Side-chain changes in an antibody Fv directed at Rotaria kinesin light chain

The target is kinesin light chain from Rotaria, possibly a single domain of it: MGDYSKSLEFYEKSIKIKETSLPPNHPNLAISYGNIGQVYDNMGNYSKALSFLEKALAIQQKTLLPSHPHIKETMRRINNVKKV

The starting Fv, with its heavy chain (HC) and light chain (LC) each numbered sequentially, is: VH: DVQLQESGPSLVKPSQTLSLTCSVTGDSIETGTGSWIRKFPGNRLEYMGYVDALDYTHYNPSLKSRISITRDTSKNQYYLDLNSVTTEDTATYYCANLKDGYWGQGTLVTVSA VL: DIVLTQSPATLSVTPGNSVSLSCRASQSVSKYLHWYQQKSHESPRLLIKAASTRASGIPSRFSGSGSGTDFTLSINSVETEDFGMYFCQQDKSDPITFGGGTKLEIK

Modelled complex:
Amino acid sequence: MGDYSKSLEFYEKSIKIKETSLPPNHPNLAISYGNIGQVYDNMGNYSKALSFLEKALAIQQKTLLPSHPHIKETMRRINNVKKV
Amino acid sequence: DVQLQESGPSLVKPSQTLSLTCSVTGDSIETGTGSWIRKFPGNRLEYMGYVDALDYTHYNPSLKSRISITRDTSKNQYYLDLNSVTTEDTATYYCANLKDGYWGQGTLVTVSA
Amino acid sequence: DIVLTQSPATLSVTPGNSVSLSCRASQSVSKYLHWYQQKSHESPRLLIKAASTRASGIPSRFSGSGSGTDFTLSINSVETEDFGMYFCQQDKSDPITFGGGTKLEIK
Repeated sequence: MGDYSKSLEFYEKSIKIKETSLPPNHPNLAISYGNIGQVYDNMGNYSKALSFLEKALAIQQKTLLPSHPHIKETMRRINNVKKV
Repeated sequence: DVQLQESGPSLVKPSQTLSLTCSVTGDSIETGTGSWIRKFPGNRLEYMGYVDALDYTHYNPSLKSRISITRDTSKNQYYLDLNSVTTEDTATYYCANLKDGYWGQGTLVTVSA
Repeated sequence: DIVLTQSPATLSVTPGNSVSLSCRASQSVSKYLHWYQQKSHESPRLLIKAASTRASGIPSRFSGSGSGTDFTLSINSVETEDFGMYFCQQDKSDPITFGGGTKLEIK
């Protein structure tokens, strides 16, 4: 069984720091949402995984061009969660 | 109101580097994507490349060995460097935020001996 | 590179009539096709985003349709301020590419 609670604690702390130091919708914040979404996916919490991954995608679609590698990766992660 | 303004030389000699600055007012570039586009005589538009808020860059492959796009968020500016220019690089150069549809007024650069 | 072919190259129209401008992509761009207007001595102005969504402040006489490879910009009841160049642009694939343009001129 993975030690996902330590990873969640790390990413939640990182998100709080980024939310206070970055402008709204900065794509660096979307990286953090994508990572915490991946942790929830690994834990089998697919509802929370999708919630965070879609939050990441929303920021990325607002600020990045459609061909950007990070958008493609976030979409891949969303599709993987939905396969389950 | 967001405004983009290109600045730099209007005349560059062959083999030199063309360097342009895009100054942005009315909004921060910290979360934006800055693109460079040029319009040749005869109205053909060519996308050159971009730099985004992560400092990720993409360059048109036709220019990849010659082009560099950077930004400075403290000055709220984007930069274009195009190395080893020829007369075929004569064009009007635009900076743009293509995501939001904002374009600078453009600056004509002539490459001539 | 995805080639965007615009037709016709020039379109003459009397104000009050309606027109359609065509943009054809060499391979599918899904809905990632955008339309710009450029008048003499002005910067390009975004008209339609993502094939069919009017940009902020664009009059309702402008509309876009299509997906995949065939796209149309329609101008219902052309006004004198509408004359100028019209370009399509795709951002489905890098590099971003533009069409060759259609010049809309008074008949």

All structures and binding effects described here come from computation, and none has been measured.

The first mutant changes HC leucine 54 to isoleucine, which produces weaker predicted binding. In CDR-H2, Leu54 rests against Pro27, Asn28 and Ile31 on a target helix, whereas the mutant cannot be placed with confidence. The two side chains are equal in size and both hydrophobic, so branching closer to the backbone probably spoils the fit.

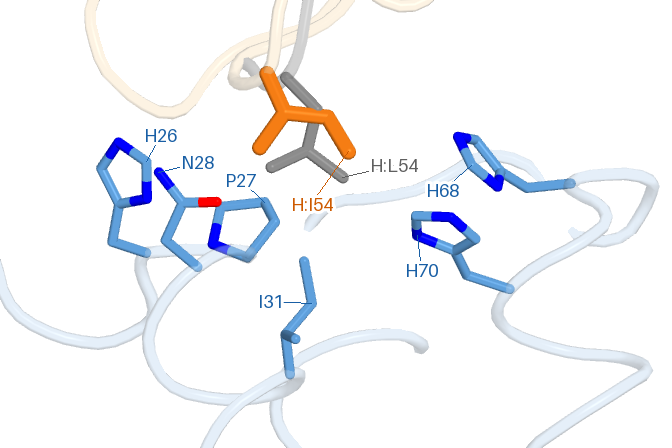
HC leucine 54 (gray) to isoleucine (orange), with target residues including Pro27, Asn28 and Ile31 in blue. Here and below, any dashes link polar atoms that lie close in one sampled model; the text counts only contacts that most of the models share.

The mutant with HC leucine 54 to phenylalanine behaves in the model as a poorer binder than the starting design. No reliable arrangement replaces the leucine's contacts with the helix. A rigid ring may be too bulky here, and hydrophobicity alone seems insufficient.

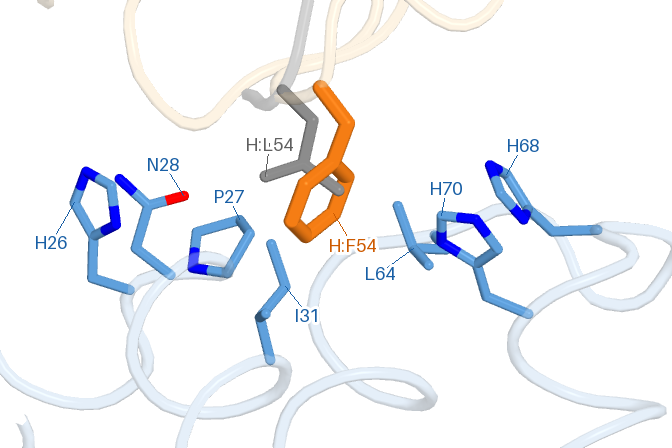
HC leucine 54 to phenylalanine, beside target Pro27, Asn28, Ile31 and Leu64.

Carrying HC alanine 53 to leucine, the binder forms a weaker predicted interaction than the starting design. The methyl group of this CDR-H2 alanine touches target Pro27. With leucine the binding geometry is uncertain, plausibly because there is little room for three more carbons.

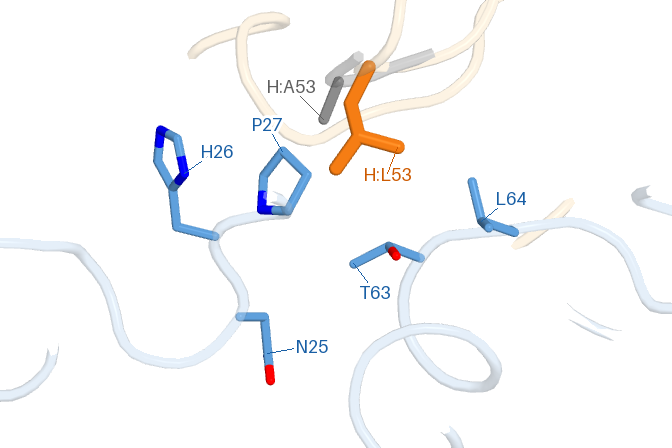
HC alanine 53 to leucine, near target His26, Pro27 and Leu64.

What HC aspartate 52 to tyrosine produces is much weaker computed binding. Asp52, also in CDR-H2, lies against target Leu64 and hydrogen bonds to target His68. The mutant yields no dependable structure, but a large ring is unlikely to reproduce the bond made by a short carboxylate.

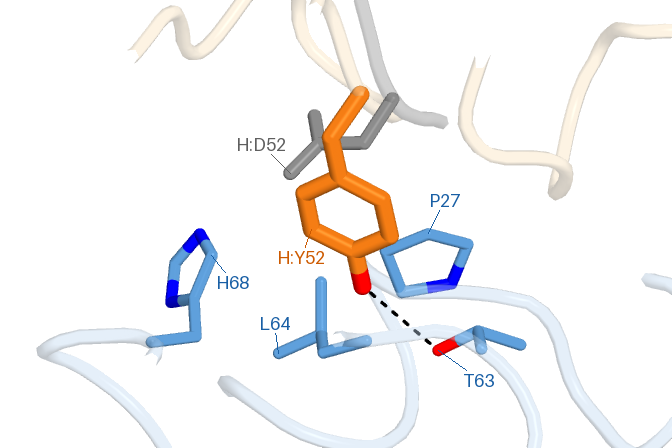
HC aspartate 52 to tyrosine, with target Pro27, Thr63, Leu64 and His68.

The mutant with HC tyrosine 50 to histidine is predicted to bind about as well as the starting design. Either ring at this CDR-H2 position contacts target Leu65, suggesting that a smaller flat side chain can do the same job. Tyrosine is retained.

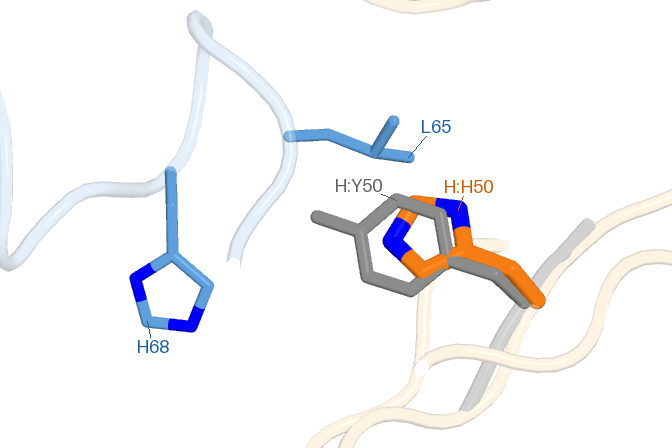
HC tyrosine 50 to histidine, beside target Leu65 and His68.

With HC leucine 54 to lysine, the modelled interaction is far weaker than that of the starting design. Where leucine covers target Pro27, Asn28 and Ile31, the lysine's contacts cannot be assigned. Burying a charge against this largely nonpolar patch would probably be costly.

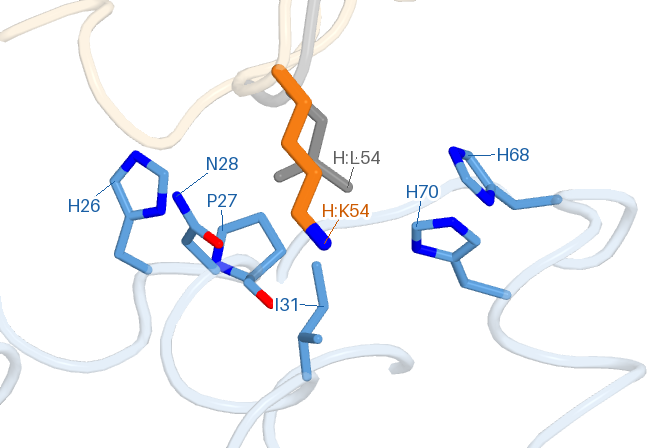
HC leucine 54 to lysine, overlaid on the earlier design's pose, with target Pro27, Asn28 and Ile31.

Changing HC aspartate 52 to glutamine produces a large drop in predicted binding. The contacts with target Leu64 and His68 give way to a poorly defined complex. Glutamine can form hydrogen bonds but is longer and neutral, so the aspartate's reach, its charge or both appear to matter.

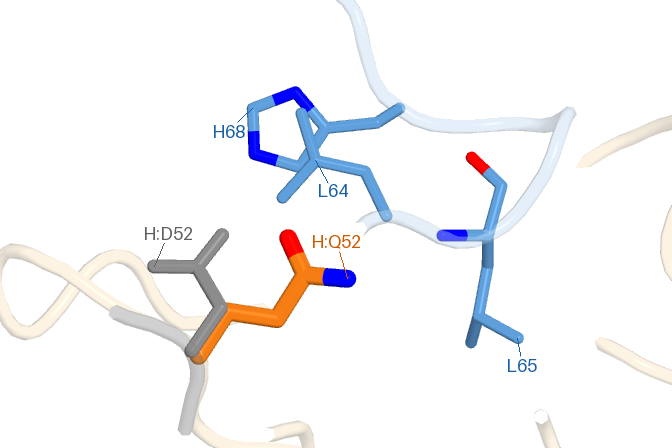
HC aspartate 52 to glutamine, near target Leu64, Leu65 and His68.

The mutant with HC tyrosine 56 to valine behaves as a severely compromised binder in the predictions. This CDR-H2 tyrosine lies across target His68 and Pro69, while the valine mutant has no well-supported placement. A short, branched side chain presumably cannot stand in for the ring and its hydroxyl.

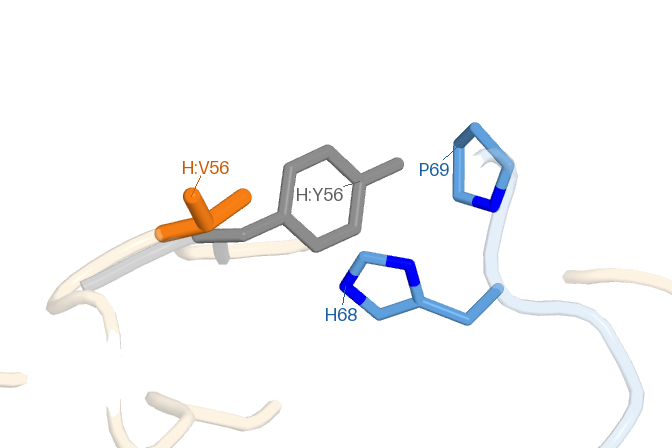
HC tyrosine 56 to valine, with target His68 and Pro69.

Carrying HC threonine 33 to valine, the binder is predicted to hold the target more strongly than the starting design does. In CDR-H1, Thr33 hydrogen bonds to the backbone of target Thr63 and touches target Leu65. Valine gives up the bond but keeps the Leu65 contact, and HC Lys99 in CDR-H3 now meets that leucine too. Replacing a hydroxyl with a methyl may give Leu65 a more hydrophobic surround that outweighs the lost bond. The change is carried forward.

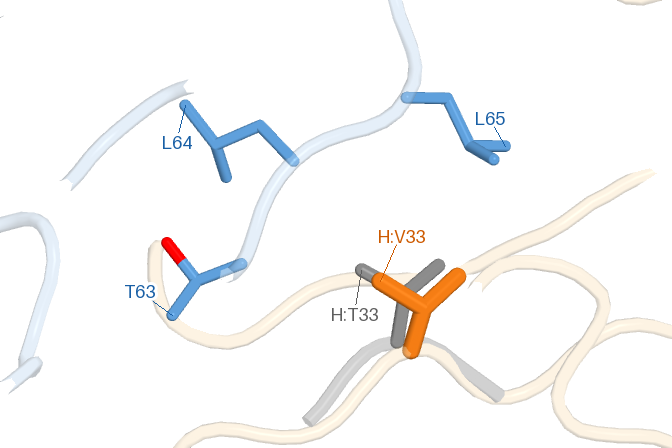
HC threonine 33 to valine, beside target Thr63, Leu64 and Leu65.

What LC aspartate 91 to alanine produces is much weaker predicted binding than in the best design so far. Asp91 in CDR-L3 sits against target Pro66, whereas alanine only grazes Pro66 and Ser67. HC Val33 also loses its contact with target Leu65, and HC Lys99 loses a hydrogen bond to the backbone of target Leu64. The aspartate may therefore help seat this target loop against both chains.

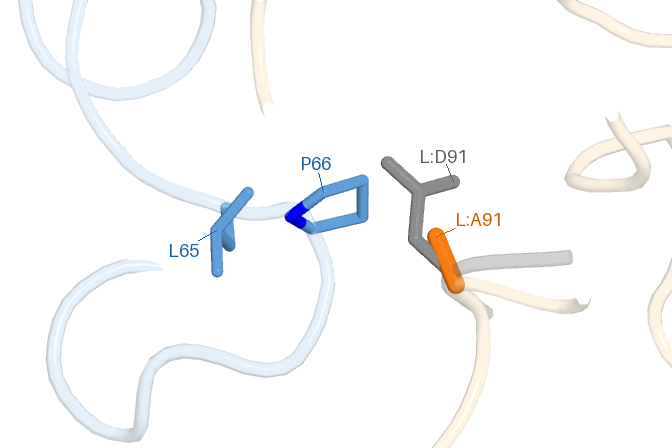
LC aspartate 91 to alanine, with target Leu65 and Pro66.

The mutant with HC glutamate 30 to isoleucine behaves in the model as an improved binder. Both side chains at this CDR-H1 position touch Pro23 in a target loop, and a hydrocarbon probably suits the proline ring better than a charged group does. The gain comes despite loss of the hydrogen bond from HC Lys99 to the target Leu64 backbone. Ile30 is kept alongside Val33.

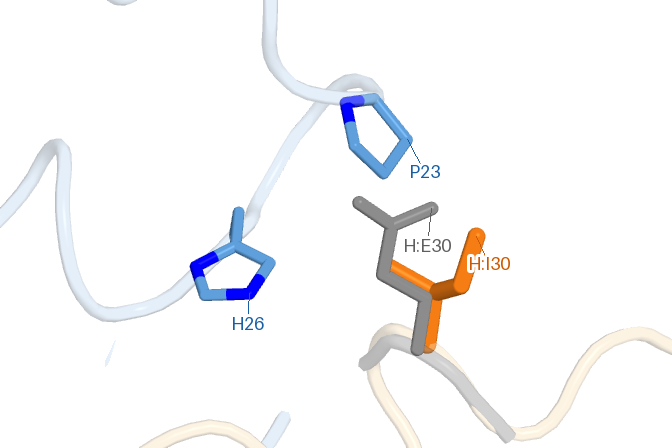
HC glutamate 30 to isoleucine, near target Pro23 and His26.

With LC serine 93 to proline, the computed interaction is stronger than that of the best design so far. Either residue merely brushes target Ser67, and the differences arise elsewhere. LC Lys92 gains a contact with target Pro66, and HC Lys99 both touches target Leu64 and recovers the bond to its backbone, while LC Asp94 loses a hydrogen bond to Ser67. Proline restricts the backbone and may hold CDR-L3 in a favorable shape. It joins the two HC changes.

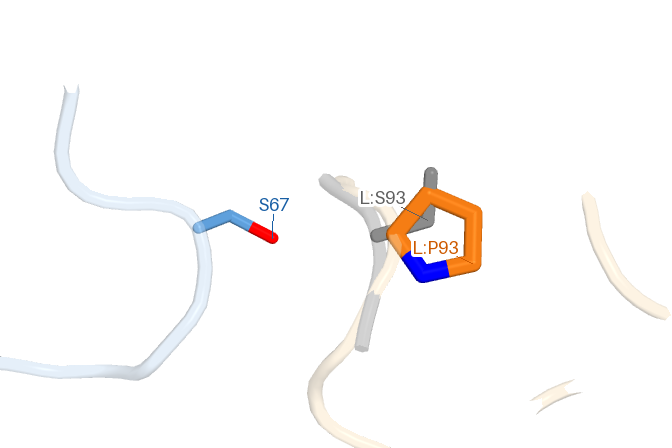
LC serine 93 to proline, beside target Ser67.

Changing HC tyrosine 56 to phenylalanine produces far weaker predicted binding. The ring still meets target His68 and Pro69, so the contacts do not explain the loss. The hydroxyl is the only chemical difference and appears important, although its role is unclear.

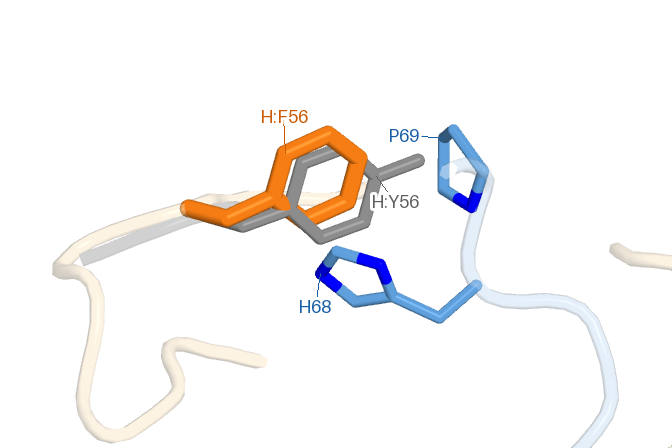
HC tyrosine 56 to phenylalanine, with target His68 and Pro69.

The mutant with LC lysine 92 to serine is modelled as roughly equivalent to the best design so far. Serine preserves the CDR-L3 contact with target Pro66 and adds a hydrogen bond to target Ser67. That bond brings no clear benefit, perhaps because it only replaces bonds to water, and lysine stays.

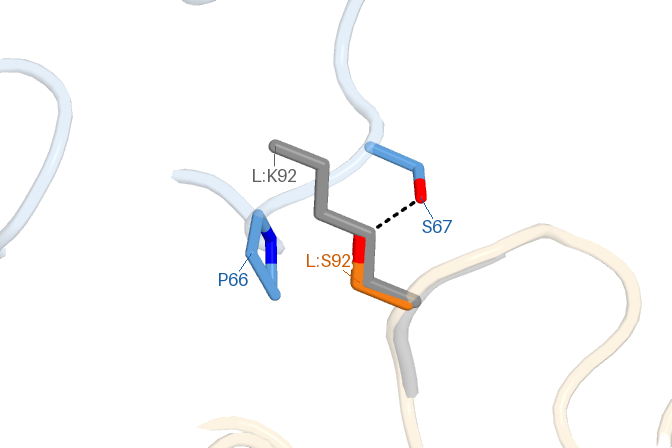
LC lysine 92 to serine, near target Pro66 and Ser67.

Carrying HC tyrosine 50 to leucine, the binder forms a much weaker predicted interaction than the best design so far. Tyrosine lies against target Leu65, but the mutant cannot be reliably positioned. Since histidine is tolerated here in the starting design, a flat ring seems to count for more than hydrophobicity.

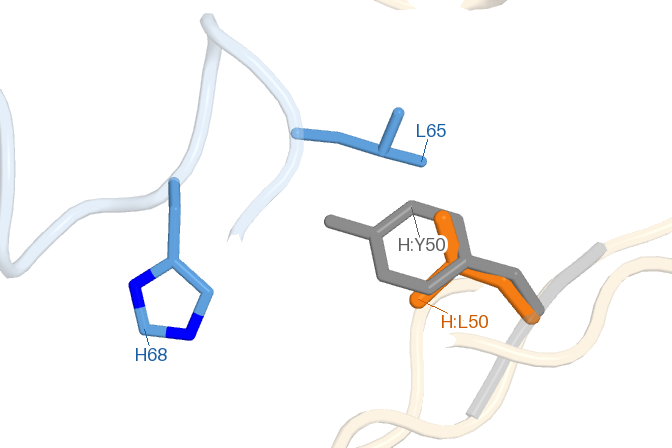
HC tyrosine 50 to leucine, overlaid on the earlier design's pose, with target Leu65 and His68.

What HC alanine 53 to tyrosine produces is a large loss of computed binding. Alanine fits against target Pro27, whereas tyrosine leaves the complex unresolved. Together with the result for leucine, this suggests a space that admits only a small side chain.

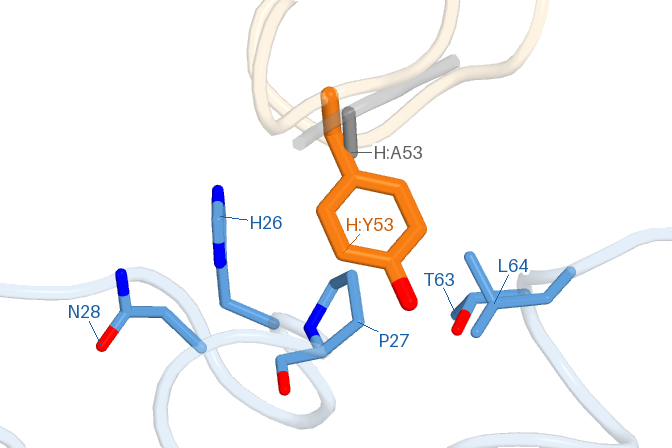
HC alanine 53 to tyrosine, overlaid on the earlier design's pose, with target His26, Pro27, Asn28 and Leu64.

The best design overall combines HC threonine 33 to valine, HC glutamate 30 to isoleucine and LC serine 93 to proline, and is predicted to bind far better than the starting design. Its sequence is: VH: DVQLQESGPSLVKPSQTLSLTCSVTGDSIITGVGSWIRKFPGNRLEYMGYVDALDYTHYNPSLKSRISITRDTSKNQYYLDLNSVTTEDTATYYCANLKDGYWGQGTLVTVSA VL: DIVLTQSPATLSVTPGNSVSLSCRASQSVSKYLHWYQQKSHESPRLLIKAASTRASGIPSRFSGSGSGTDFTLSINSVETEDFGMYFCQQDKPDPITFGGGTKLEIK

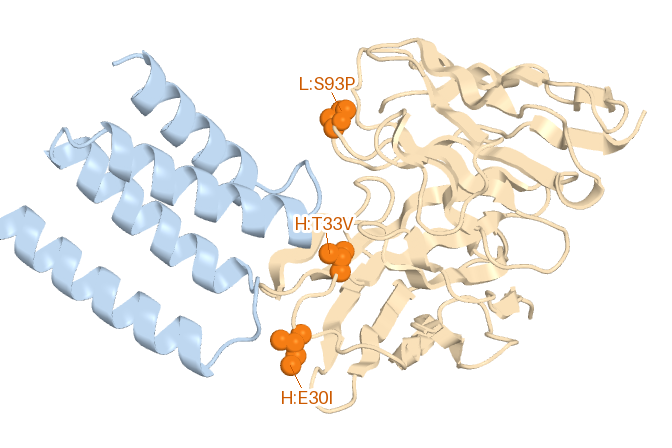
The final complex, with the target in pale blue, the binder in pale orange and the side chains that differ from the start as orange spheres.

The predictions favor a binder that grips the target loop from Leu64 to His68 with both chains while covering the neighboring patch around target Pro23 and Pro27. In CDR-H1 they prefer nonpolar side chains, with HC Ile30 on target Pro23 and HC Val33 on target Leu65. CDR-H2 calls for precise shapes: a flat ring at HC 50 for target Leu65, aspartate at HC 52 for target His68, a small residue at HC 53 and leucine at HC 54 around target Pro27, and tyrosine, hydroxyl included, at HC 56 over target His68 and Pro69. In CDR-L3 they favor LC Asp91 against target Pro66 and proline at LC 93, while LC 92 accepts lysine or serine. HC Thr31, HC Lys99, LC Tyr32 and LC Asp94 also contact the target, but their preferences are untested.

The predictions disfavor added bulk at HC 52 or 53, a positive charge or altered shape at HC 54, loss of the ring at HC 50, and trimming of HC Tyr56 or LC Asp91. On this target, they reward well-fitted nonpolar contact and, apparently, a restrained CDR-L3 more than simply adding a hydrogen bond.